Scientist: The target is an ester cyclase from Actinomycetes: MGTEENKAIIRRFVEEIPNMGNLAAADELVAGVFTLHFPNMPPIEGAQAFNEIPTAIRTAFPDLVETIEELVAEGDRVVERFTLRGTHLGEFMGIPPTGKPVSWTAMAFYRLEDGRIAECWVEANFLGLALQTGAASAARGLLT

The starting minibinder is: MKVSEKELRDIADFYFGASVFIKDGEGAKKYREVFEKLAKRMSPAAREVLREVLEDVLERVAKR

Predicted structure:
Amino acid sequence: MGTEENKAIIRRFVEEIPNMGNLAAADELVAGVFTLHFPNMPPIEGAQAFNEIPTAIRTAFPDLVETIEELVAEGDRVVERFTLRGTHLGEFMGIPPTGKPVSWTAMAFYRLEDGRIAECWVEANFLGLALQTGAASAARGLLT
Amino acid sequence: MKVSEKELRDIADFYFGASVFIKDGEGAKKYREVFEKLAKRMSPAAREVLREVLEDVLERVAKR
């Protein structure tokens, strides 16, 4: 697989899943053996478990848009630098909806195998998101 | 007592993961293990916040 084909897979993933909520697209885009890594969490195994993340985010921010700021590819690896934006209209991380616009940034490092996403490492600014929502007791405790 | 920015970032990651992935007792067990690892390297103030966010998630799951 060439680097442009790998970038196209990531563009299609972003369009279908975070941006459209078409979770069934994971059957085509994500490998049968898949692992997702976030700091300070257990590894997340399998496309079904992975889909819990966009489900939770889109429930809280139903107008969610992920904007790809940059894609860089080498070999079977792609890095996406991106921004997420939405309106806080549902409960998220124990924080009741505030009605406020939010945005936060992240980077994802993807490893592809046979034209499918097989492994991903994500660094996301969840602290920034928590500060913008401002209402939860834990987030308020962090601010004081 | 202050909670450092690094501790806040670690807590925010944990809270996100716990909020999404604790669905039952097995998820709770996994996240309690991560809690113990994080707590060992945190200040007393940060441990308290970490405990509060874990308990918040567990209470929400128990209401389901």

Colleague: Every structure and effect on binding here is a computer prediction, not a measurement.

Scientist: What happens with arginine in place of Lys23 and proline in place of Val34? The binder's loop lysine forms a salt bridge with target Glu52, and the valine, in helix 2, touches target Asn40 and Pro42.

Colleague: The modelled interface deteriorates, so the starting design remains the running best. Arg23 finds no steady partner, Pro34 keeps only target Pro42, and binder Asp10 and Asp13 lose their hydrogen bonds to target Asn40. Proline may disturb the helix, though the missing salt bridge could also matter.

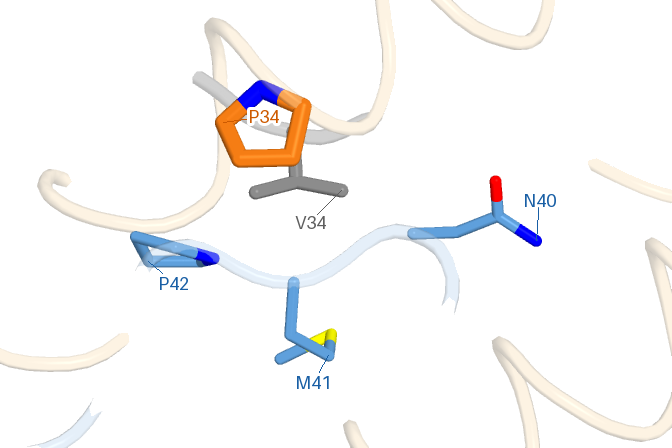
Proline in place of binder Val34 near target Asn40, Met41 and Pro42, with the old side chain gray, the new one orange and target residues blue. Here and below, any dashes link polar atoms that lie close in one sampled model; some don't hold up in repeat predictions, and the text doesn't count them.

Scientist: And glutamate in place of Asp13, with lysine in place of Arg60? Asp13, in helix 1, hydrogen-bonds to target Asn40, while Arg60, in helix 3, rests against target Gly94.

Colleague: The pair is predicted to be harmless, but brings no gain and isn't kept. Glu13 retains the hydrogen bond and reaches target Pro39, but sits near the like charge of target Glu123. Lys60 forms a salt bridge with target Glu91. Attraction and repulsion may roughly cancel.

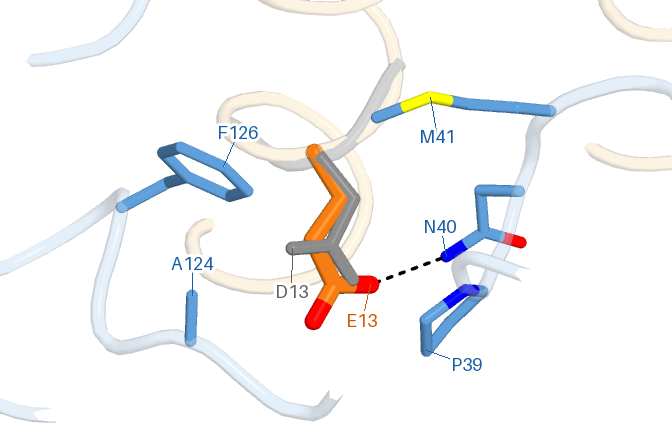
Glutamate in place of binder Asp13, with target Pro39, Asn40 and Met41.

Scientist: What about histidine in place of Arg9 and glutamine in place of Asp10? In helix 1, Arg9 lies against target Leu127, and Asp10 hydrogen-bonds to target Asn40.

Colleague: This design is predicted to bind better and becomes the running best. Both new residues touch the same partners, although Gln10 makes no hydrogen bond. Binder Arg41 also loses its bond to target Asn40, while binder Arg60 gains one to the backbone of target Met93. That may help, but the contacts don't clearly explain the gain.

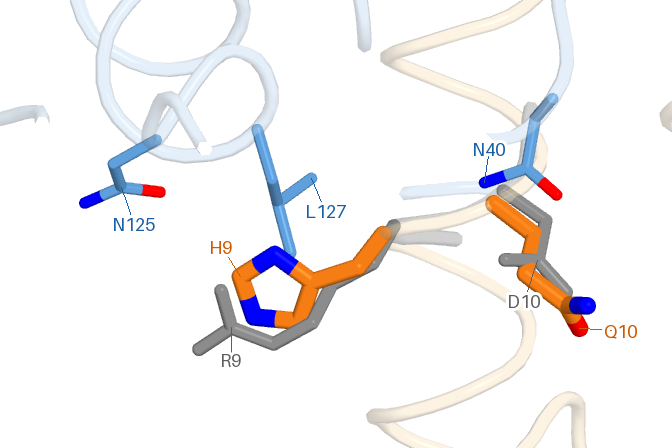
Histidine in place of binder Arg9 and glutamine in place of Asp10, with target Asn40, Asn125 and Leu127.

Scientist: From there, what do isoleucine in place of His9 and threonine in place of Arg60 do? His9 touches target Leu127, and Arg60 engages target Met93 and Gly94.

Colleague: The design is expected to be a much weaker binder and is dropped. It has no reliable placement on the target, so there are no contacts to read. Threonine may be too short to make arginine's backbone bond, but isoleucine could share the blame.

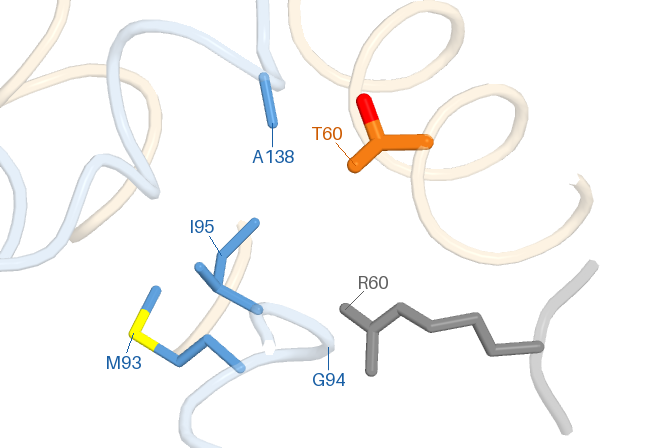
Threonine in place of binder Arg60, overlaid on the earlier pose, with target Met93, Gly94 and Ile95.

Scientist: Suppose we have aspartate in place of Ser19, which touches target Met93 from helix 1, and leucine in place of Arg60, which bonds to that methionine's backbone?

Colleague: That is predicted to be very harmful, and neither mutation stays. The binder's position becomes uncertain. Leucine's side chain cannot hydrogen-bond, and aspartate would put a charge beside a nonpolar methionine; either might be costly.

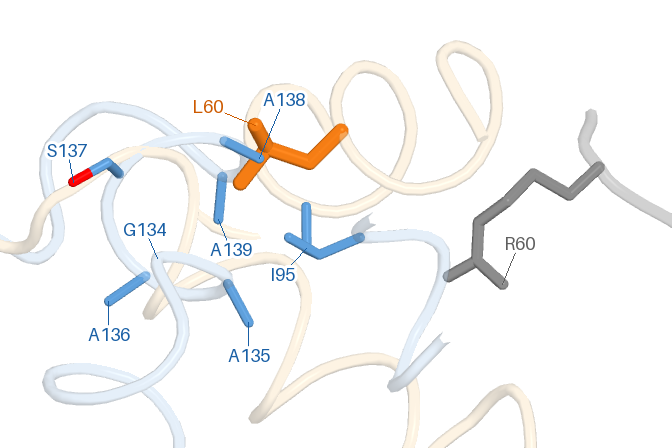
Leucine in place of binder Arg60, overlaid on the earlier pose, with target Ile95, Ala135 and Ala138.

Scientist: How about valine in place of Leu8 with glutamate in place of Asp13? From helix 1, Leu8 contacts target Leu127 and Leu142, and Asp13 contacts target Pro39 and Asn40.

Colleague: The modelled interface deteriorates sharply, so the running best stands. No dependable binding arrangement emerges. Glu13 is tolerated in an earlier design, which casts suspicion on valine: it has less reach than leucine and suits helices less well.

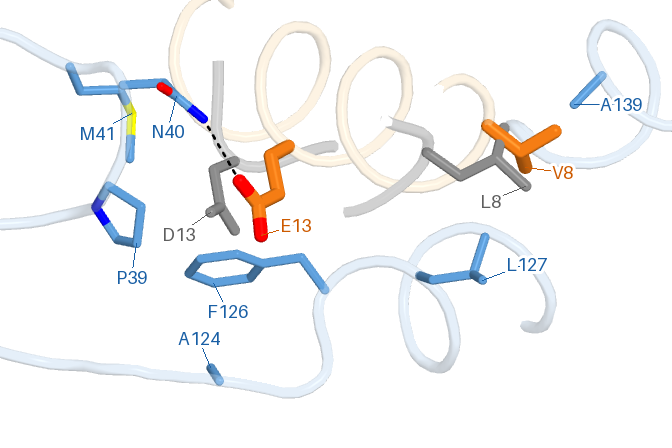
Glutamate in place of binder Asp13 and valine in place of Leu8, with target Pro39, Asn40, Phe126 and Leu127.

Scientist: What of leucine in place of Ala12 and histidine in place of Phe16, both in helix 1? Ala12 meets target Phe126 and Leu127, and Phe16 sits among target Ile53, Ile57, Phe92, Met93 and Phe126.

Colleague: This one is predicted to bind far worse and is set aside. Leu12 adds target Met93 and Ala130, while His16 gains target Phe38 but loses both isoleucines. A polar ring probably suits this hydrophobic pocket poorly, and the larger leucine may crowd it.

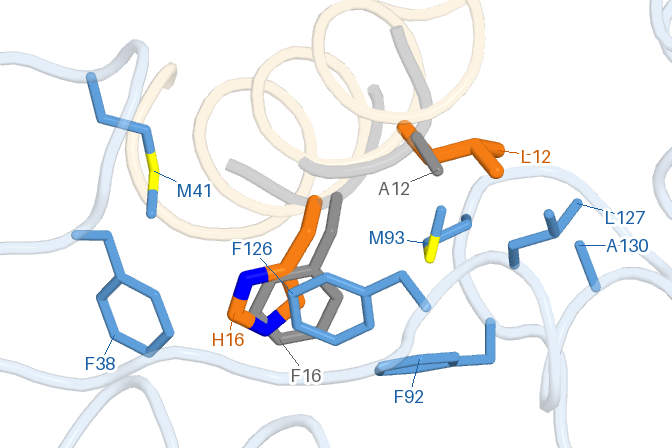
Histidine in place of binder Phe16 and leucine in place of Ala12, with target Phe38, Phe92, Met93 and Phe126.

Scientist: And arginine in place of Phe14 with methionine in place of Ser19? In that same helix, Phe14 just grazes target Asn40, and Ser19 touches target Met93.

Colleague: A much weaker binder is expected, so both are discarded. The design cannot be placed with confidence, leaving the cause open. Phe14 might support the binder's own fold, or methionine might not fit where serine does.

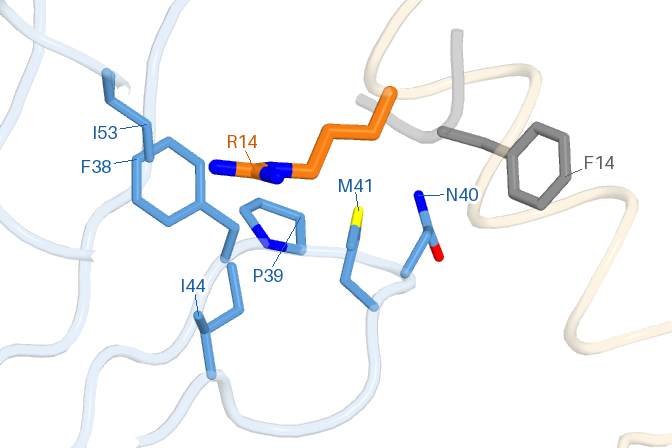
Arginine in place of binder Phe14, with target Phe38, Asn40 and Met41.

Scientist: What comes of histidine in place of Gln10 and methionine in place of Lys30? Gln10 rests on target Asn40, and Lys30, in helix 2, brushes target Pro42.

Colleague: Together they are predicted to be very harmful and aren't kept. Met30 settles against target Met41 and Pro42, but His10 hardly reaches target Asn40, and binder Asp13 loses its hydrogen bond there. The added nonpolar contact apparently cannot make up for a looser hold on that asparagine.

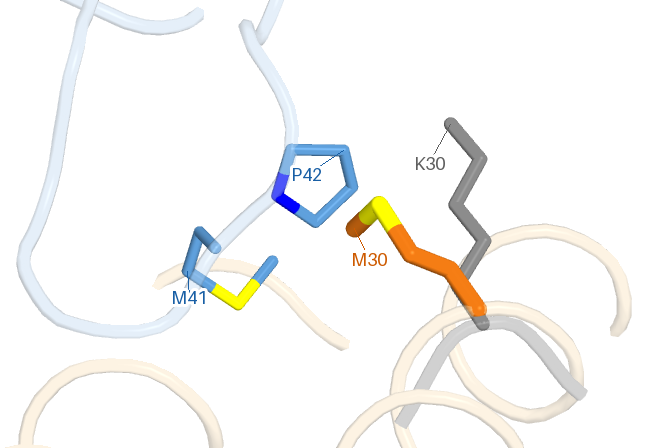
Methionine in place of binder Lys30, with target Met41 and Pro42.

Scientist: How does the binder fare with arginine in place of Lys23 and tryptophan in place of Tyr31? Lys23 pairs with target Glu52, and Tyr31, in helix 2, lies on target Pro42.

Colleague: It is predicted to bind much worse than the running best, which stays. The binder shifts, and neither new residue holds a steady contact. Arg23 again misses the salt bridge, suggesting that charge alone is not enough, and tryptophan may be too bulky for tyrosine's spot.

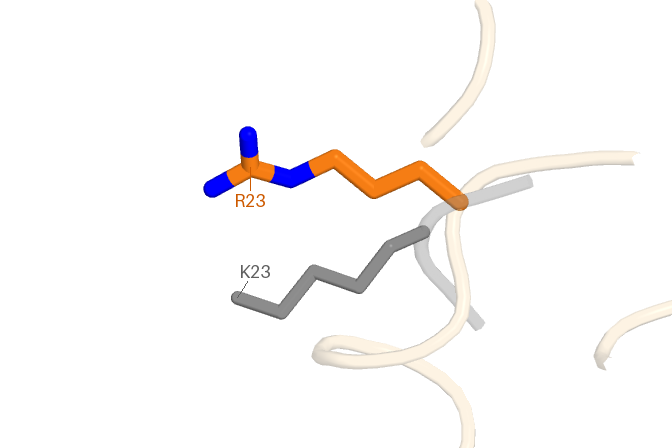
Arginine in place of binder Lys23, with the old binder overlaid on the new pose and no target residue close enough to draw.

Scientist: What about arginine in place of Lys30 and methionine in place of Tyr31? Both old residues meet target Pro42, the lysine only faintly.

Colleague: The modelled interface deteriorates badly, and the design is dropped. Neither replacement stays in contact with the target. Aromatic rings often stack well on proline, so losing tyrosine's particular fit is a plausible cause.

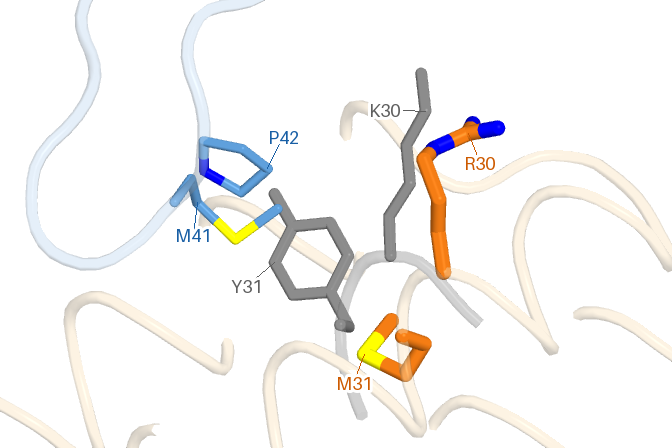
Methionine in place of binder Tyr31 and arginine in place of Lys30, with target Met41 and Pro42.

Scientist: And leucine in place of Ile11 with isoleucine in place of Val49? Ile11, in helix 1, touches target Leu142, and Val49, in helix 3, touches target Gly141 and Leu142.

Colleague: The pair is predicted to be harmful, so it goes no further. Both new side chains only skim target Leu142, and binder Arg60 loses its bond to target Met93. Shape seems to matter here as well as hydrophobicity.

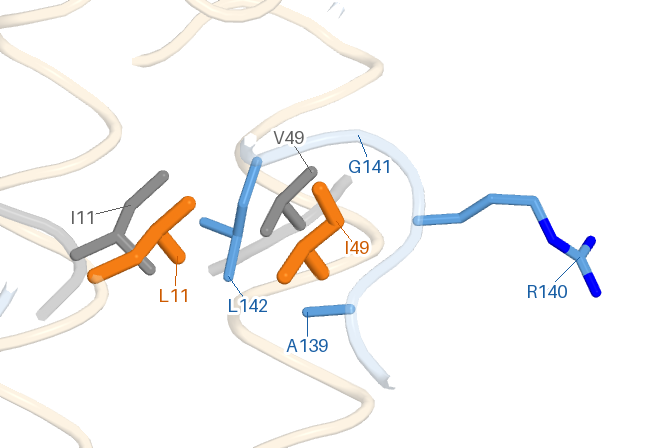
Isoleucine in place of binder Val49 and leucine in place of Ile11, with target Gly141 and Leu142.

Scientist: What happens with lysine in place of Leu8 and leucine in place of Met42? Leu8 contacts target Leu127 and Leu142, while Met42, in a binder loop, has no steady target partner.

Colleague: The modelled interface improves, and both mutations join the running best. Lys8 keeps both leucine contacts and adds a hydrogen bond to the backbone of target Thr144. Its long carbon chain probably stands in for leucine while its amino group makes the bond. Leu42 has no steady contact either, but could contribute through the fold.

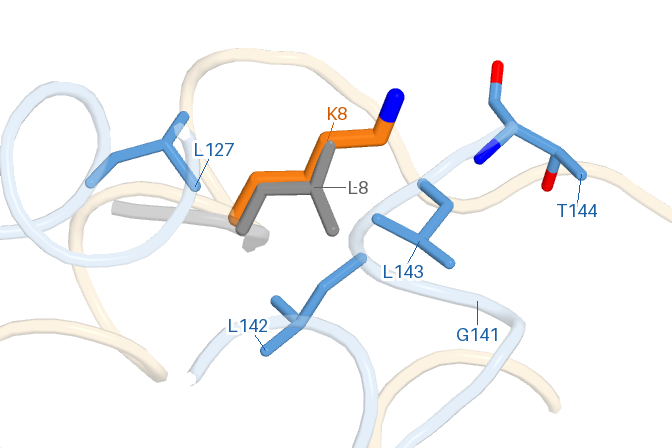
Lysine in place of binder Leu8, with target Leu127, Leu142 and Thr144.

Scientist: On that background, how about isoleucine in place of Val20 and valine in place of Arg60? Val20, in helix 1, touches target Glu52 and Ala56, and Arg60 holds target Met93 and Gly94.

Colleague: That design is expected to be a far weaker binder and isn't kept. Ile20 adds target Ile53, but Val60 scarcely reaches target Gly94 and loses the backbone bond. Binder Gln10 and Asp13 also lose packing against target Asn40. The shortened side chain at position 60 is the likelier cause.

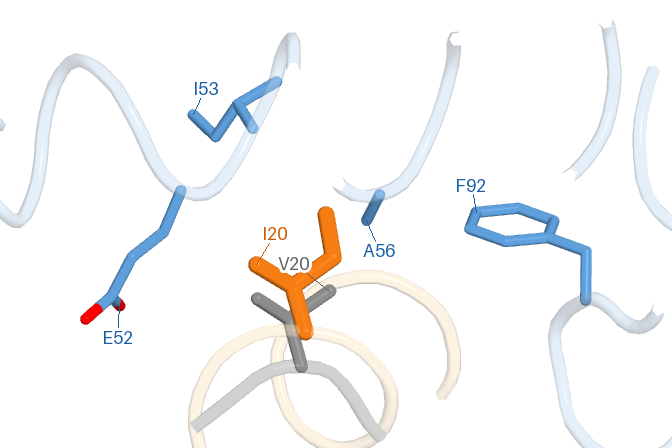
Isoleucine in place of binder Val20, with target Glu52, Ile53, Ala56 and Phe92.

Scientist: What if isoleucine in place of Val20, beside target Glu52 and Ala56, comes with alanine in place of Lys29, a helix 2 residue with no steady target contact?

Colleague: Predicted binding is about the same, so the running best is unchanged. Ile20 again adds target Ile53, while binder Phe16 trades target Met93 for Met41. Isoleucine seems tolerable here, which points further to Val60 as the problem in the previous design.

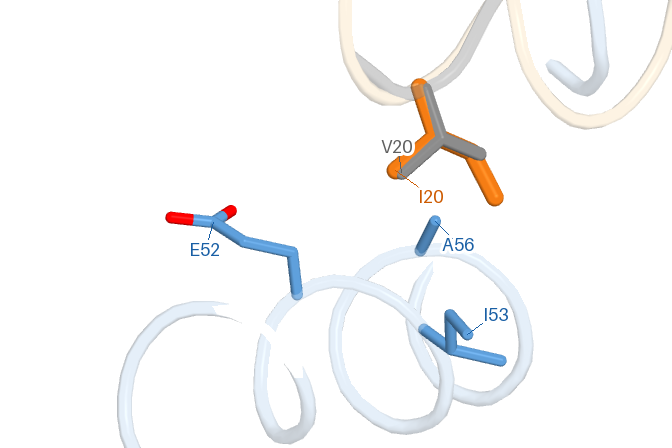
Isoleucine in place of binder Val20, with target Glu52, Ile53 and Ala56.

Scientist: And glutamine in place of Glu5 with leucine in place of Val49? Glu5, early in helix 1, grazes target Leu127, and Val49 sits against target Gly141 and Leu142.

Colleague: It is predicted to bind worse, and both are left behind. The new residues make the same contacts as the old ones, so contacts don't explain the loss.

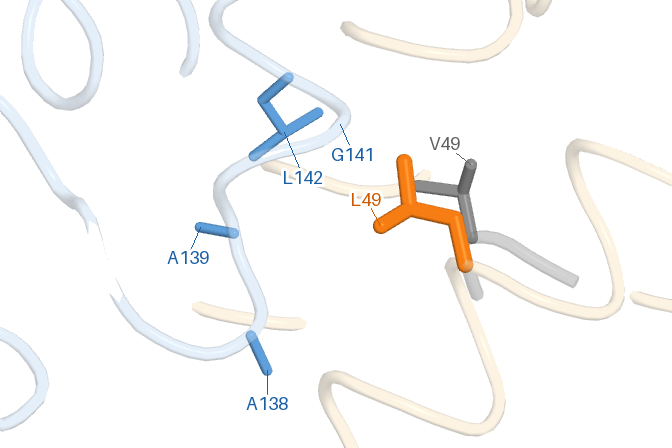
Leucine in place of binder Val49, with target Ala138, Gly141 and Leu142.

Scientist: What about valine in place of Tyr15 and aspartate in place of Val49? Tyr15, in helix 1, spans target Met93 and Ala138, and Val49 meets target Gly141 and Leu142.

Colleague: These are predicted to be very harmful, so the running best holds. Val15 loses target Ala138, Asp49 loses target Leu142, and binder Arg60 loses its backbone bond. A shorter side chain and a new charge probably both cover this nonpolar stretch poorly.

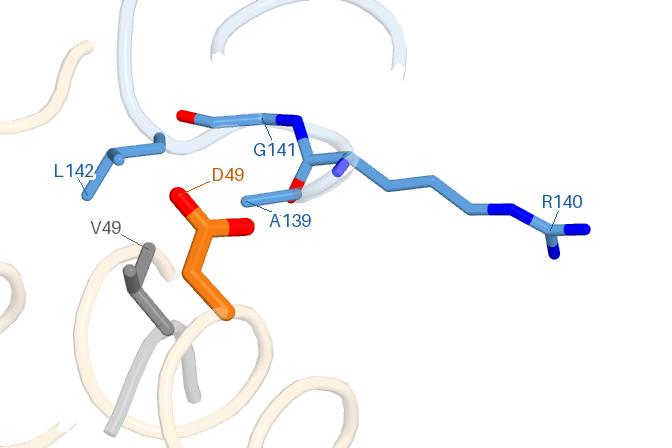
Aspartate in place of binder Val49, with target Arg140, Gly141 and Leu142.

Scientist: How do methionine in place of Phe16 and methionine in place of Phe21 fare? Phe16 occupies the pocket around target Ile57, Phe92 and Phe126, and Phe21, also in helix 1, touches target Ile44, Glu52 and Ile53.

Colleague: They are predicted to be harmless, with no gain to carry forward. Both lose target Ile53 but keep their other partners, with Met16 adding target Met41 and Met21 adding target Gln48. Flexible nonpolar side chains can apparently substitute for these rings.

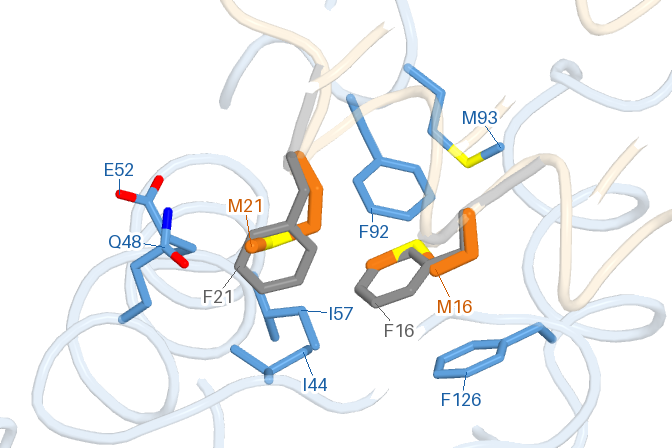
Methionine in place of binder Phe16 and of Phe21, with target Ile44, Gln48, Ile57, Phe92 and Phe126.

Scientist: Which design is best overall?

Colleague: The one carrying Lys8, His9, Gln10 and Leu42, which is predicted to bind better than the start, with a confidently modelled interface: MKVSEKEKHQIADFYFGASVFIKDGEGAKKYREVFEKLAKRLSPAAREVLREVLEDVLERVAKR

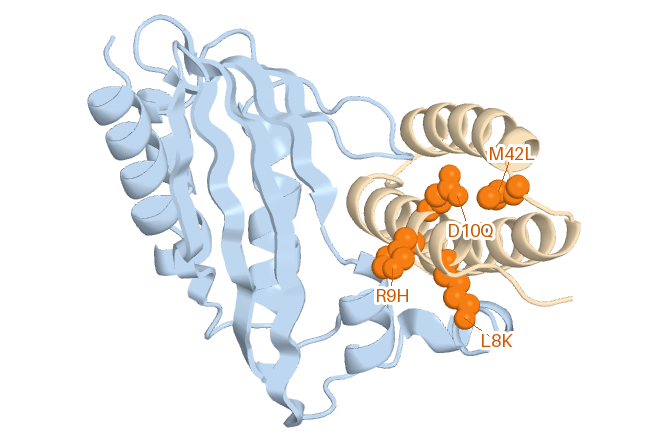
The whole final complex, with the target pale blue, the binder pale orange and side chains that differ from the start as orange spheres.

Scientist: So what does this target want from a binder?

Colleague: The mutations come in pairs, so single-position lessons are inferences. The predictions favor nonpolar side chains along binder helix 1: phenylalanine or methionine at 16 and 21, and valine or isoleucine at 20, facing the target surface around Ile53, Ile57 and Phe92. They also favor keeping binder Tyr15 and the small Ala12 and Ser19. Position 8 seems to need reach, with lysine touching target Leu127 and Leu142 while bonding to the Thr144 backbone.

Around that center, they favor aspartate or glutamate at binder position 13 for target Asn40, Lys23 for target Glu52, Tyr31 for target Pro42, and Ile11 and Val49 for target Leu142. Position 60 appears to need a long, positive side chain, arginine or lysine, near the target loop from Glu91 to Gly94. In the binder, they argue against shorter uncharged residues at 60, a polar ring at 16, larger or charged residues at 19 and 49, and proline within helix 2.